# A minibinder for a Streptomyces Suppressor of fused-like protein

Let's begin with a tryptophan. It sits on a strand of our target, a Suppressor of fused-like domain-containing protein from Streptomyces, and offers a broad aromatic face for a binder to lean on. From there the site runs across helices and proline-rich loops. Our binder is a helical protein of 70 residues, and a script chooses changes to try on the running best. Every structure and every verdict on binding here comes from calculation, with no experiment behind it.

Here is the target: MPPSTASPAFAPPSTASVTRCYCVPGTPQARSAADWFFAADNQGCRDWSIPWPPQHPASTDPHVWLTEDPWHDENPERILEAEPLSRFLLQFTLHEASGIAPFNAWTLVMPVNRLEPLWDFLRPVPLSPFLPTYGADRFYAAPGLLASVSVDENQATVAFGALHRETLASLRRYDFPWARFDE

And here is the starting binder: MFEEIAIKLVGENGILGKLRRLVEEIEDEEIKEYYEKILDKAEKFVFDFVEAFINEDEEKLDEAISDFLS

Computed backbone of the complex, before any changes:
């Protein structure tokens, strides 16, 4: 598998379906740069970790680090997630829930202003952006519907997970550049 | 169906279940207990959120998120 196979001009929103937890093998506690890896995306391009061993006092909610392309480069890029572990788990749960919903749709890249009609019925989940594969993800919900909106500057993609076919089908009314739309 | 979604996220092979098994290996009981609280809170949210989402109950969804963030 060639590492860092970046999508060219567009990337569908990815659904992280593989959860990996690493013990810190062969890493002594003094190696504070050695992280406890607890999650990964399903393409093996992103790993999430917390510093290991845990800091004292234990009341500190640990920072979550994203490591991009951990297989490819001896010095992979590390990015700090905006939310600490407790809130990150909420973000990851919403991300996974949208991907495992029975009916899915997602868009190609489009101008961010195309999202405006969605705000009439989607309610934001009050979290900082989550940093998956394309851009910073924010989560929105409506009855039986989850949306993950990824924004990078003035460009956006949206991924939807719906409980019912009819709920997803109603999204056809939006003039989006659909890359996938479950029937 | 909704139970399958919760089990996939919270269950033995999901992210929270795997994290809980790793937390069990922590020797310092005070640190272990703190991480167990984080996982307990996340697990509660997953159940509350999935139930509210599947029942299409916006008020319960807001409550689950608000309780978690408080």

## The tryptophans and the patch around Ile100

The first trial puts lysine in place of Leu22, in the binder's second helix. The leucine rests against the target's Cys21 and Trp36, the tryptophan we began with.

This change is predicted to strengthen binding, and we carry it forward. The lysine leaves Cys21, keeps Trp36 and reaches the target's Trp52 as well. A long, flexible chain with a positive tip suits aromatic rings, which may explain the gain, although contacts also shift elsewhere along the first two helices.

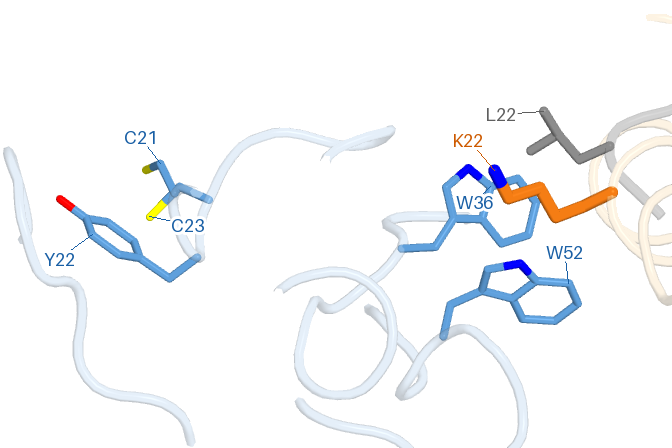
Lysine in place of Leu22 near the target's Cys21, Trp36 and Trp52, with the old side chain gray, the new one orange and target residues blue. Only one of the repeated predictions is pictured each time, with dashes for its possible hydrogen bonds; the text follows the consensus of the predictions, so the two can differ.

Now go to the binder's N-terminus and try phenylalanine in place of Met1, which touches the target's Pro102.

The result is a better predicted binder and becomes the running best. The ring gives up Pro102 and settles against the target's Ala97, Ile100, Ala101 and Leu163. These are all nonpolar, and a broad, rigid ring probably covers them more fully than methionine can.

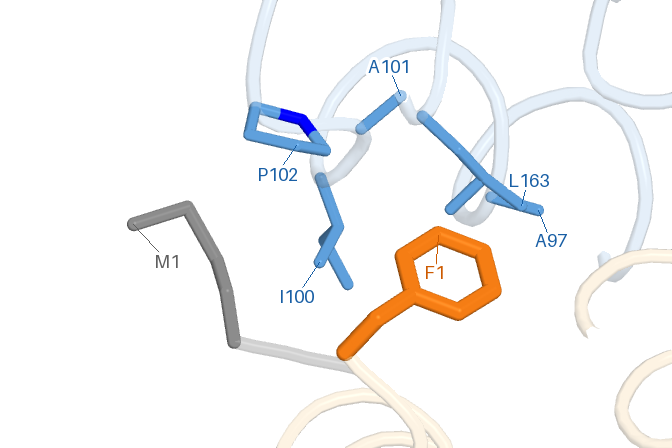
Phenylalanine in place of Met1, with the target's Ala97, Ile100, Ala101, Pro102 and Leu163.

## Across the target's helix and flanking loops

The next trial combines proline in place of Ile15, phenylalanine in place of Tyr34, methionine in place of Leu61 and glutamate in place of Asp62. In the second helix, Ile15 touches the target's Phe38, Ala39, Leu89 and Phe92. In the third, Tyr34 lies along the target loop from Ala58 to Asp61, hydrogen bonding to the backbone of Ser59. In the fourth, Leu61 only grazes the target's Ala141, and Asp62 has no consistent partner.

Together they are predicted to strengthen binding, so all four stay. Pro15 keeps the target's Phe38 and Phe92, and Phe34 follows the same loop without the hydrogen bond. Met61 meets the target's Ala142 and Pro143, while Glu62 forms a salt bridge with its Arg123. The extra reach in the fourth helix may help, but we cannot credit any single change.

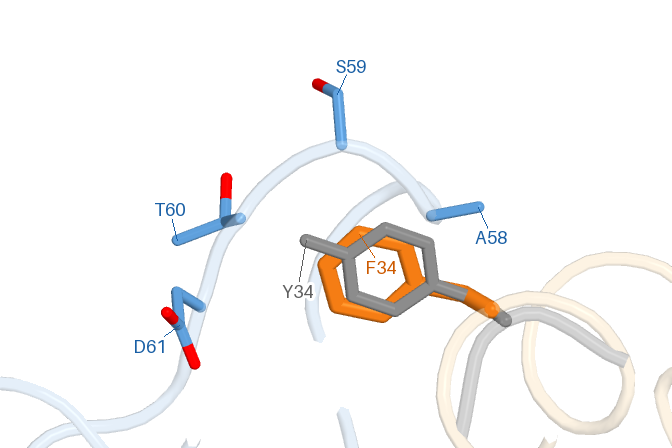
Phenylalanine in place of Tyr34, beside the target's Ala58, Ser59, Thr60 and Asp61.

Staying in the fourth helix, consider leucine in place of Glu58. The glutamate also pairs with the target's Arg123, and it rests on Pro143.

Predicted binding is about the same, and we keep the glutamate. Leucine loses the salt bridge and covers the target's Ala141, Ala142 and Pro143, while the binder's Met61 lets go of the latter two. It looks like an even trade, with one residue taking over its neighbor's surface.

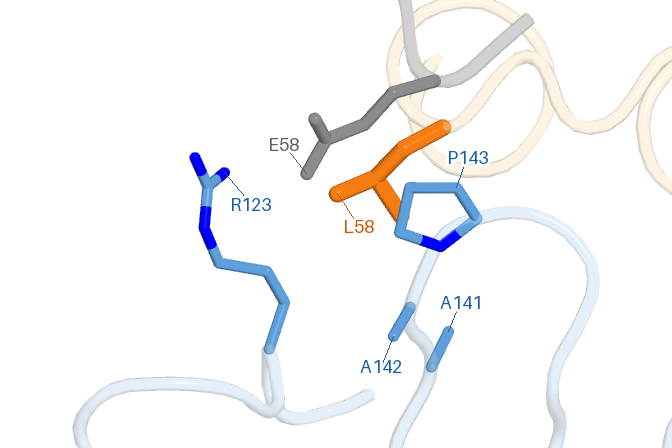
Leucine in place of Glu58, with the target's Arg123, Ala141, Ala142 and Pro143.

What about methionine in place of Leu9? This residue of the first helix lies against Phe92, Thr93 and Glu96 on a target helix.

The prediction hardly moves, so Leu9 remains. Methionine touches the very same residues, and apparently either medium-sized nonpolar chain can do the job.

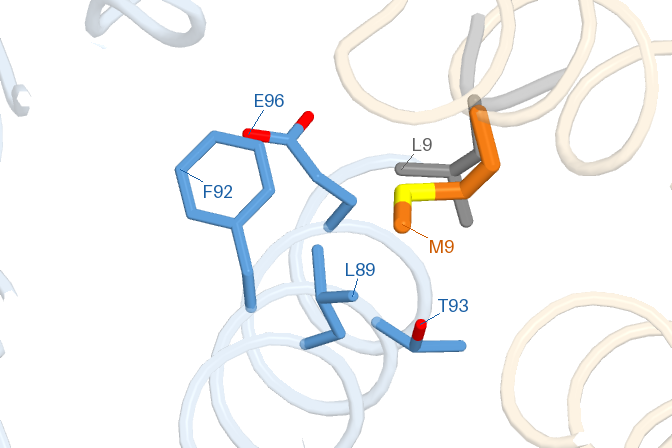
Methionine in place of Leu9, near the target's Leu89, Phe92, Thr93 and Glu96.

Then comes glutamate in place of Ile54, a third-helix residue that just brushes the target's Leu163.

The design is neither a better nor a poorer predicted binder, and the running best stands. Glutamate makes the same glancing contact. The position is probably exposed enough to carry a charge at little cost.

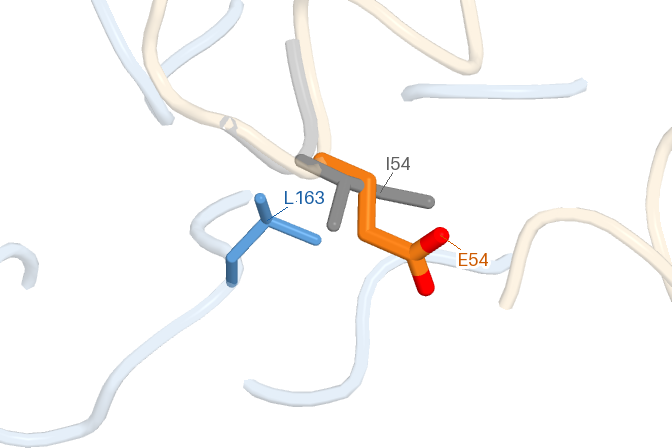
Glutamate in place of Ile54, next to the target's Leu163.

## The third helix and the loop around Thr60

Here is a trial spread along the binder's third helix: leucine in place of Ile31, leucine in place of Phe34, valine in place of Ile38 and glutamine in place of Val46. On the target, Ile31 touches Pro54, Phe34 spans Ala58 to Asp61, Ile38 meets Ser86 and Val46 meets Thr93.

This set is predicted to weaken binding, and none of it is kept. Leu31 holds Pro54 and adds the target's His56, and Val38 still reaches Ser86. Leu34, however, retains only Thr60, and Gln46 has no lasting contact. Thinner packing along the helix could be the reason, though this trial cannot tell us which change matters.

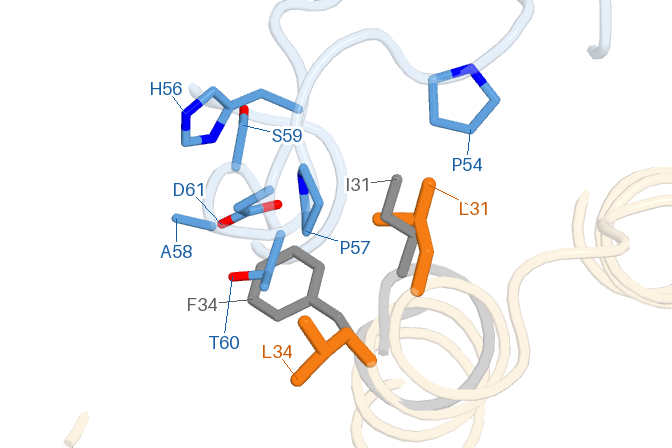
Leucines in place of Ile31 and Phe34, with the target's Pro54, His56 and the stretch from Pro57 to Asp61.

Now take leucine in place of Phe34 by itself, again removing the ring that lies along the target's Ala58 to Asp61.

Predicted binding stays roughly level, and Phe34 keeps its place. The leucine touches the target's Pro57 and Thr60, while the binder's Ile31 picks up Pro57 and its Ile38 picks up Asp61. The neighbors seem to compensate. So the previous loss probably involves the other changes, alone or in combination with this one.

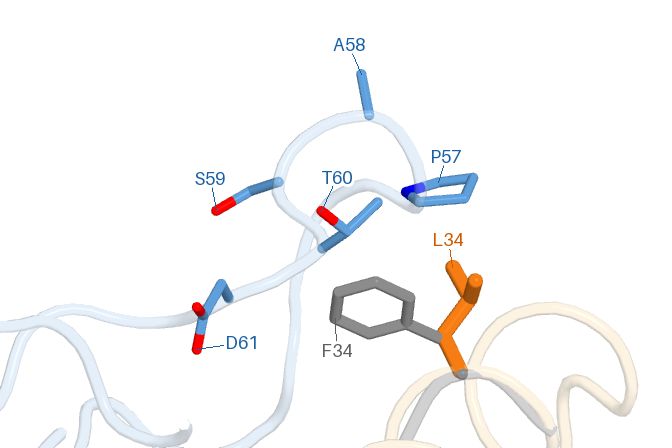
Leucine in place of Phe34, along the target's loop from Pro57 to Asp61.

A helical turn away, we try aspartate in place of Glu30, which leans on the target's Ala58.

There is little difference in predicted binding, and we stay with Glu30. The shorter aspartate makes no steady contact with the target, which suggests that the touch on Ala58 contributes little.

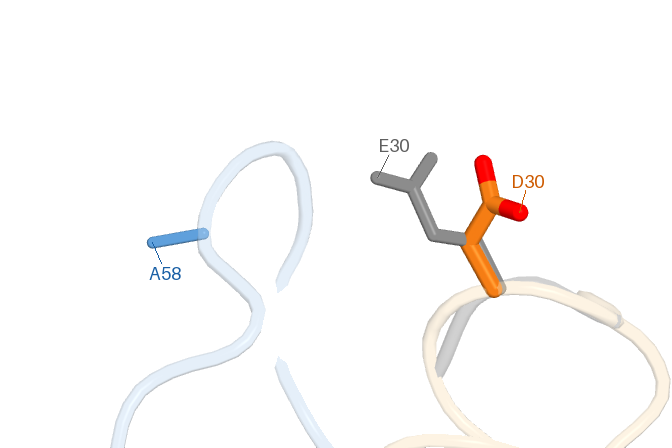
Aspartate in place of Glu30, near the target's Ala58.

The next trial has serine in place of Phe34, a small polar group where the ring covers the target's Ala58, Ser59, Thr60 and Asp61.

It is a comparable predicted binder, so the running best is unchanged. Serine packs against the target's Thr60 and hydrogen bonds to it, and the binder's Ile38 again reaches Asp61. Notice that very different side chains all find Thr60. This rather polar loop seems able to accept either broad packing or a small, hydrogen-bonding partner.

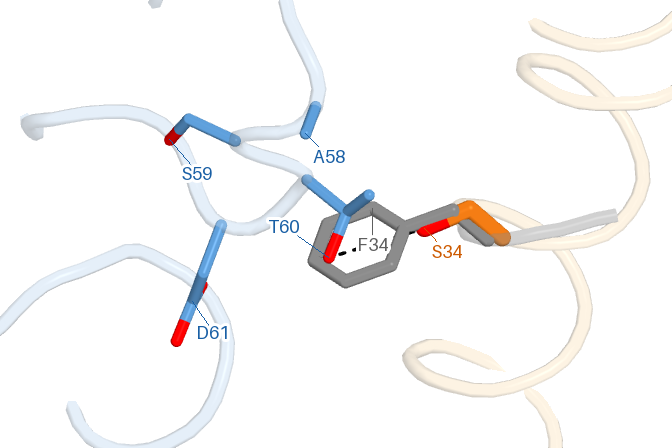
Serine in place of Phe34, with the target's Ala58, Ser59, Thr60 and Asp61.

We also try valine in place of Ile31, whose partner is the target's Pro54.

Binding is predicted to be much as before, and Ile31 stays. Valine still reaches the proline, so the missing carbon seems dispensable. Farther off, the binder's Phe1 loses the target's Ala97 and Glu62 loses its salt bridge to Arg123, with no evident cost overall.

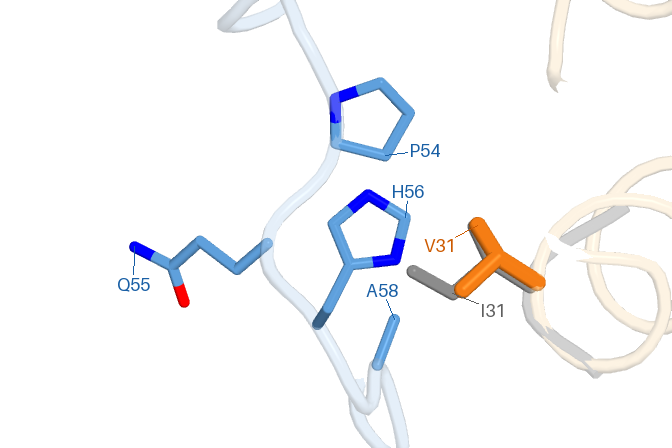
Valine in place of Ile31, near the target's Pro54, Gln55, His56 and Ala58.

## The aromatic patch and its surroundings

Come back to the second helix for tryptophan in place of Lys22. The lysine lies against the target's Trp36 and Trp52.

This is a far poorer predicted binder, and we keep the lysine. The new ring touches the target's Trp36, Phe37 and Phe38 but leaves Trp52. The whole binder shifts, and its Lys18 and Leu19 both lose Trp36. Leucine and lysine can each be accommodated here, so the likely trouble is the bulk and rigidity of the indole. An aromatic surface does not always call for an aromatic partner.

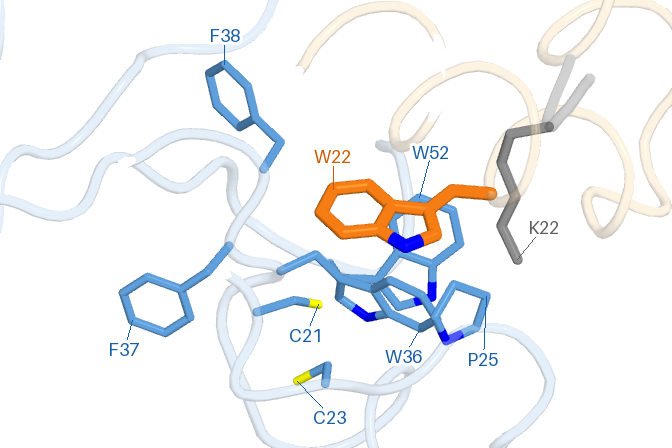
Tryptophan in place of Lys22, among target residues including Trp36, Phe37, Phe38 and Trp52.

The next trial brings valine in place of Phe1, valine in place of Glu4, tyrosine in place of Leu19 and tyrosine in place of Glu56. Phe1 covers the target's Ala97, Ile100, Ala101 and Leu163, and Glu4 also touches Ile100. Leu19 sits among the target's Trp36, Phe38, Leu85 and Leu89. Glu56, in a binder loop, rests on the target's Pro143 and hydrogen bonds to His164.

The combination is predicted to weaken binding greatly and is set aside. Val1 only skims Leu163, Val4 has no steady partner, and the binder's Ile5 loses Ala97 and Ile100. Tyr19 keeps the target's leucines but loses its aromatic rings. Tyr56 packs against the target's Pro143, Gly144 and His164 and hydrogen bonds to Thr167. Those additions plausibly fail to offset the uncovering of both nonpolar patches, but we cannot divide the blame.

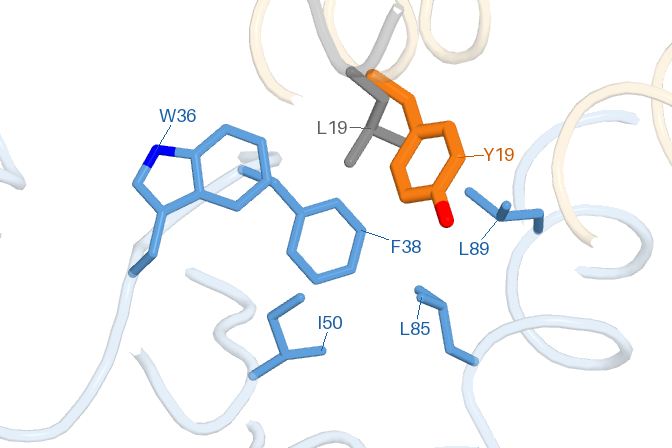
Tyrosine in place of Leu19, with the target's Trp36, Phe38, Ile50, Leu85 and Leu89.

## Around Pro126 and Leu163

Near the binder's C-terminus, we try phenylalanine in place of Leu69, which touches the target's Arg87, Leu90 and Pro126.

Predicted binding is essentially unchanged, and Leu69 remains. The ring keeps those partners and adds the target's Leu127. There seems to be room here, though filling it brings no clear benefit.

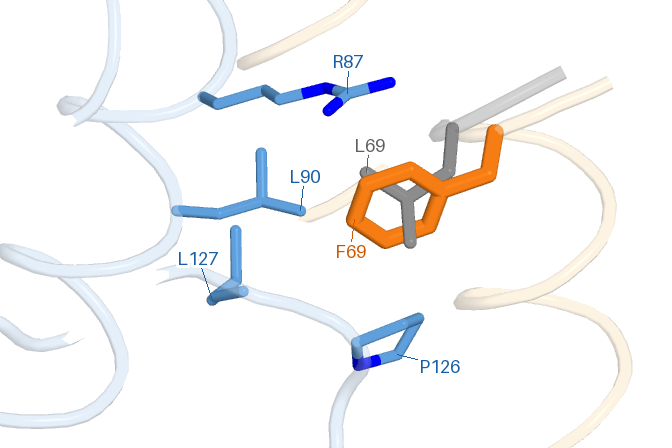
Phenylalanine in place of Leu69, with the target's Arg87, Leu90, Pro126 and Leu127.

Now consider valine in place of Ile54, the residue that grazes the target's Leu163.

The two designs are similar predicted binders, and we retain the isoleucine. Valine, like glutamate, scarcely touches Leu163, which supports the idea that this position lies at the margin of the interface.

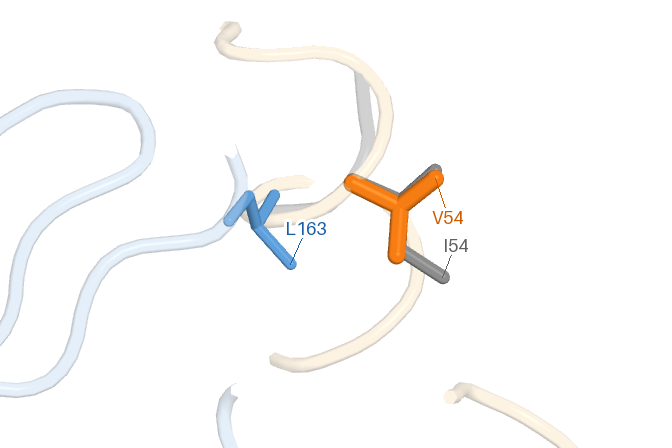
Valine in place of Ile54, beside the target's Leu163.

Back in the fourth helix, we put tryptophan in place of Ile65, which rests on the target's Val125.

The change leaves predicted binding about where it is, and the running best stands. Tryptophan keeps Val125 and extends to the target's Pro126 and Ala141. The contacts alone do not explain why this wider coverage yields no gain.

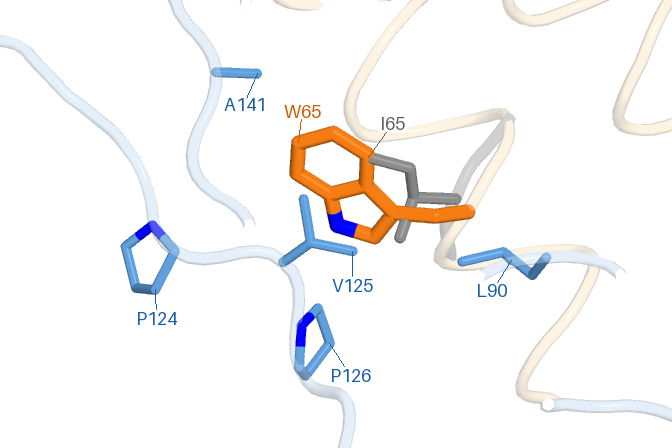
Tryptophan in place of Ile65, with the target's Leu90, Pro124, Val125, Pro126 and Ala141.

## What the target wants

The best design overall is the one from the third trial, carrying Phe1, Pro15, Lys22, Phe34, Met61 and Glu62. It is a far better predicted binder than the start, and its modelled interface is a confident one.

Here is its sequence: FFEEIAIKLVGENGPLGKLRRKVEEIEDEEIKEFYEKILDKAEKFVFDFVEAFINEDEEKMEEAISDFLS

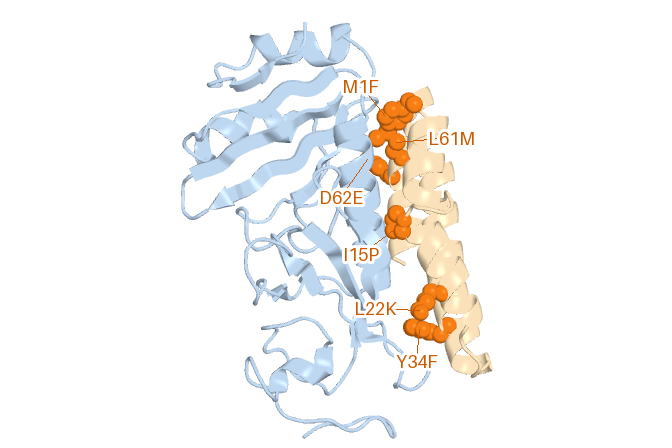
The final complex, with the target pale blue, the binder pale orange and the side chains that differ from the start as orange spheres.

So what should you take away? The predictions favor a long nonpolar face with particular side chains at its ends. The clearest single lessons are phenylalanine at binder position 1, over the target's Ala97, Ile100, Ala101 and Leu163, and a slender, flexible lysine at position 22, against Trp36 and Trp52.

Between them, the binder's Leu9, Pro15, Leu16 and Leu19 cover the target's Phe38, Leu89 and Phe92. Its Phe45, Phe49 and Phe53 lie across the target's Leu90, Leu94 and Leu146, although no trial tests those rings. In the fourth helix, Met61 meets the target's Pro143, and glutamates at 58 and 62 pair with Arg123, though neither salt bridge appears essential alone. Binder positions 30, 34 and 54 look forgiving, and larger rings at 65 or 69 bring no predicted advantage.

The predictions argue most directly against tryptophan at binder position 22. With less certainty, because the changes come in groups, they also argue against thinning the third helix's packing at several places at once, and against shrinking the side chain at position 1 while putting tyrosine at 19.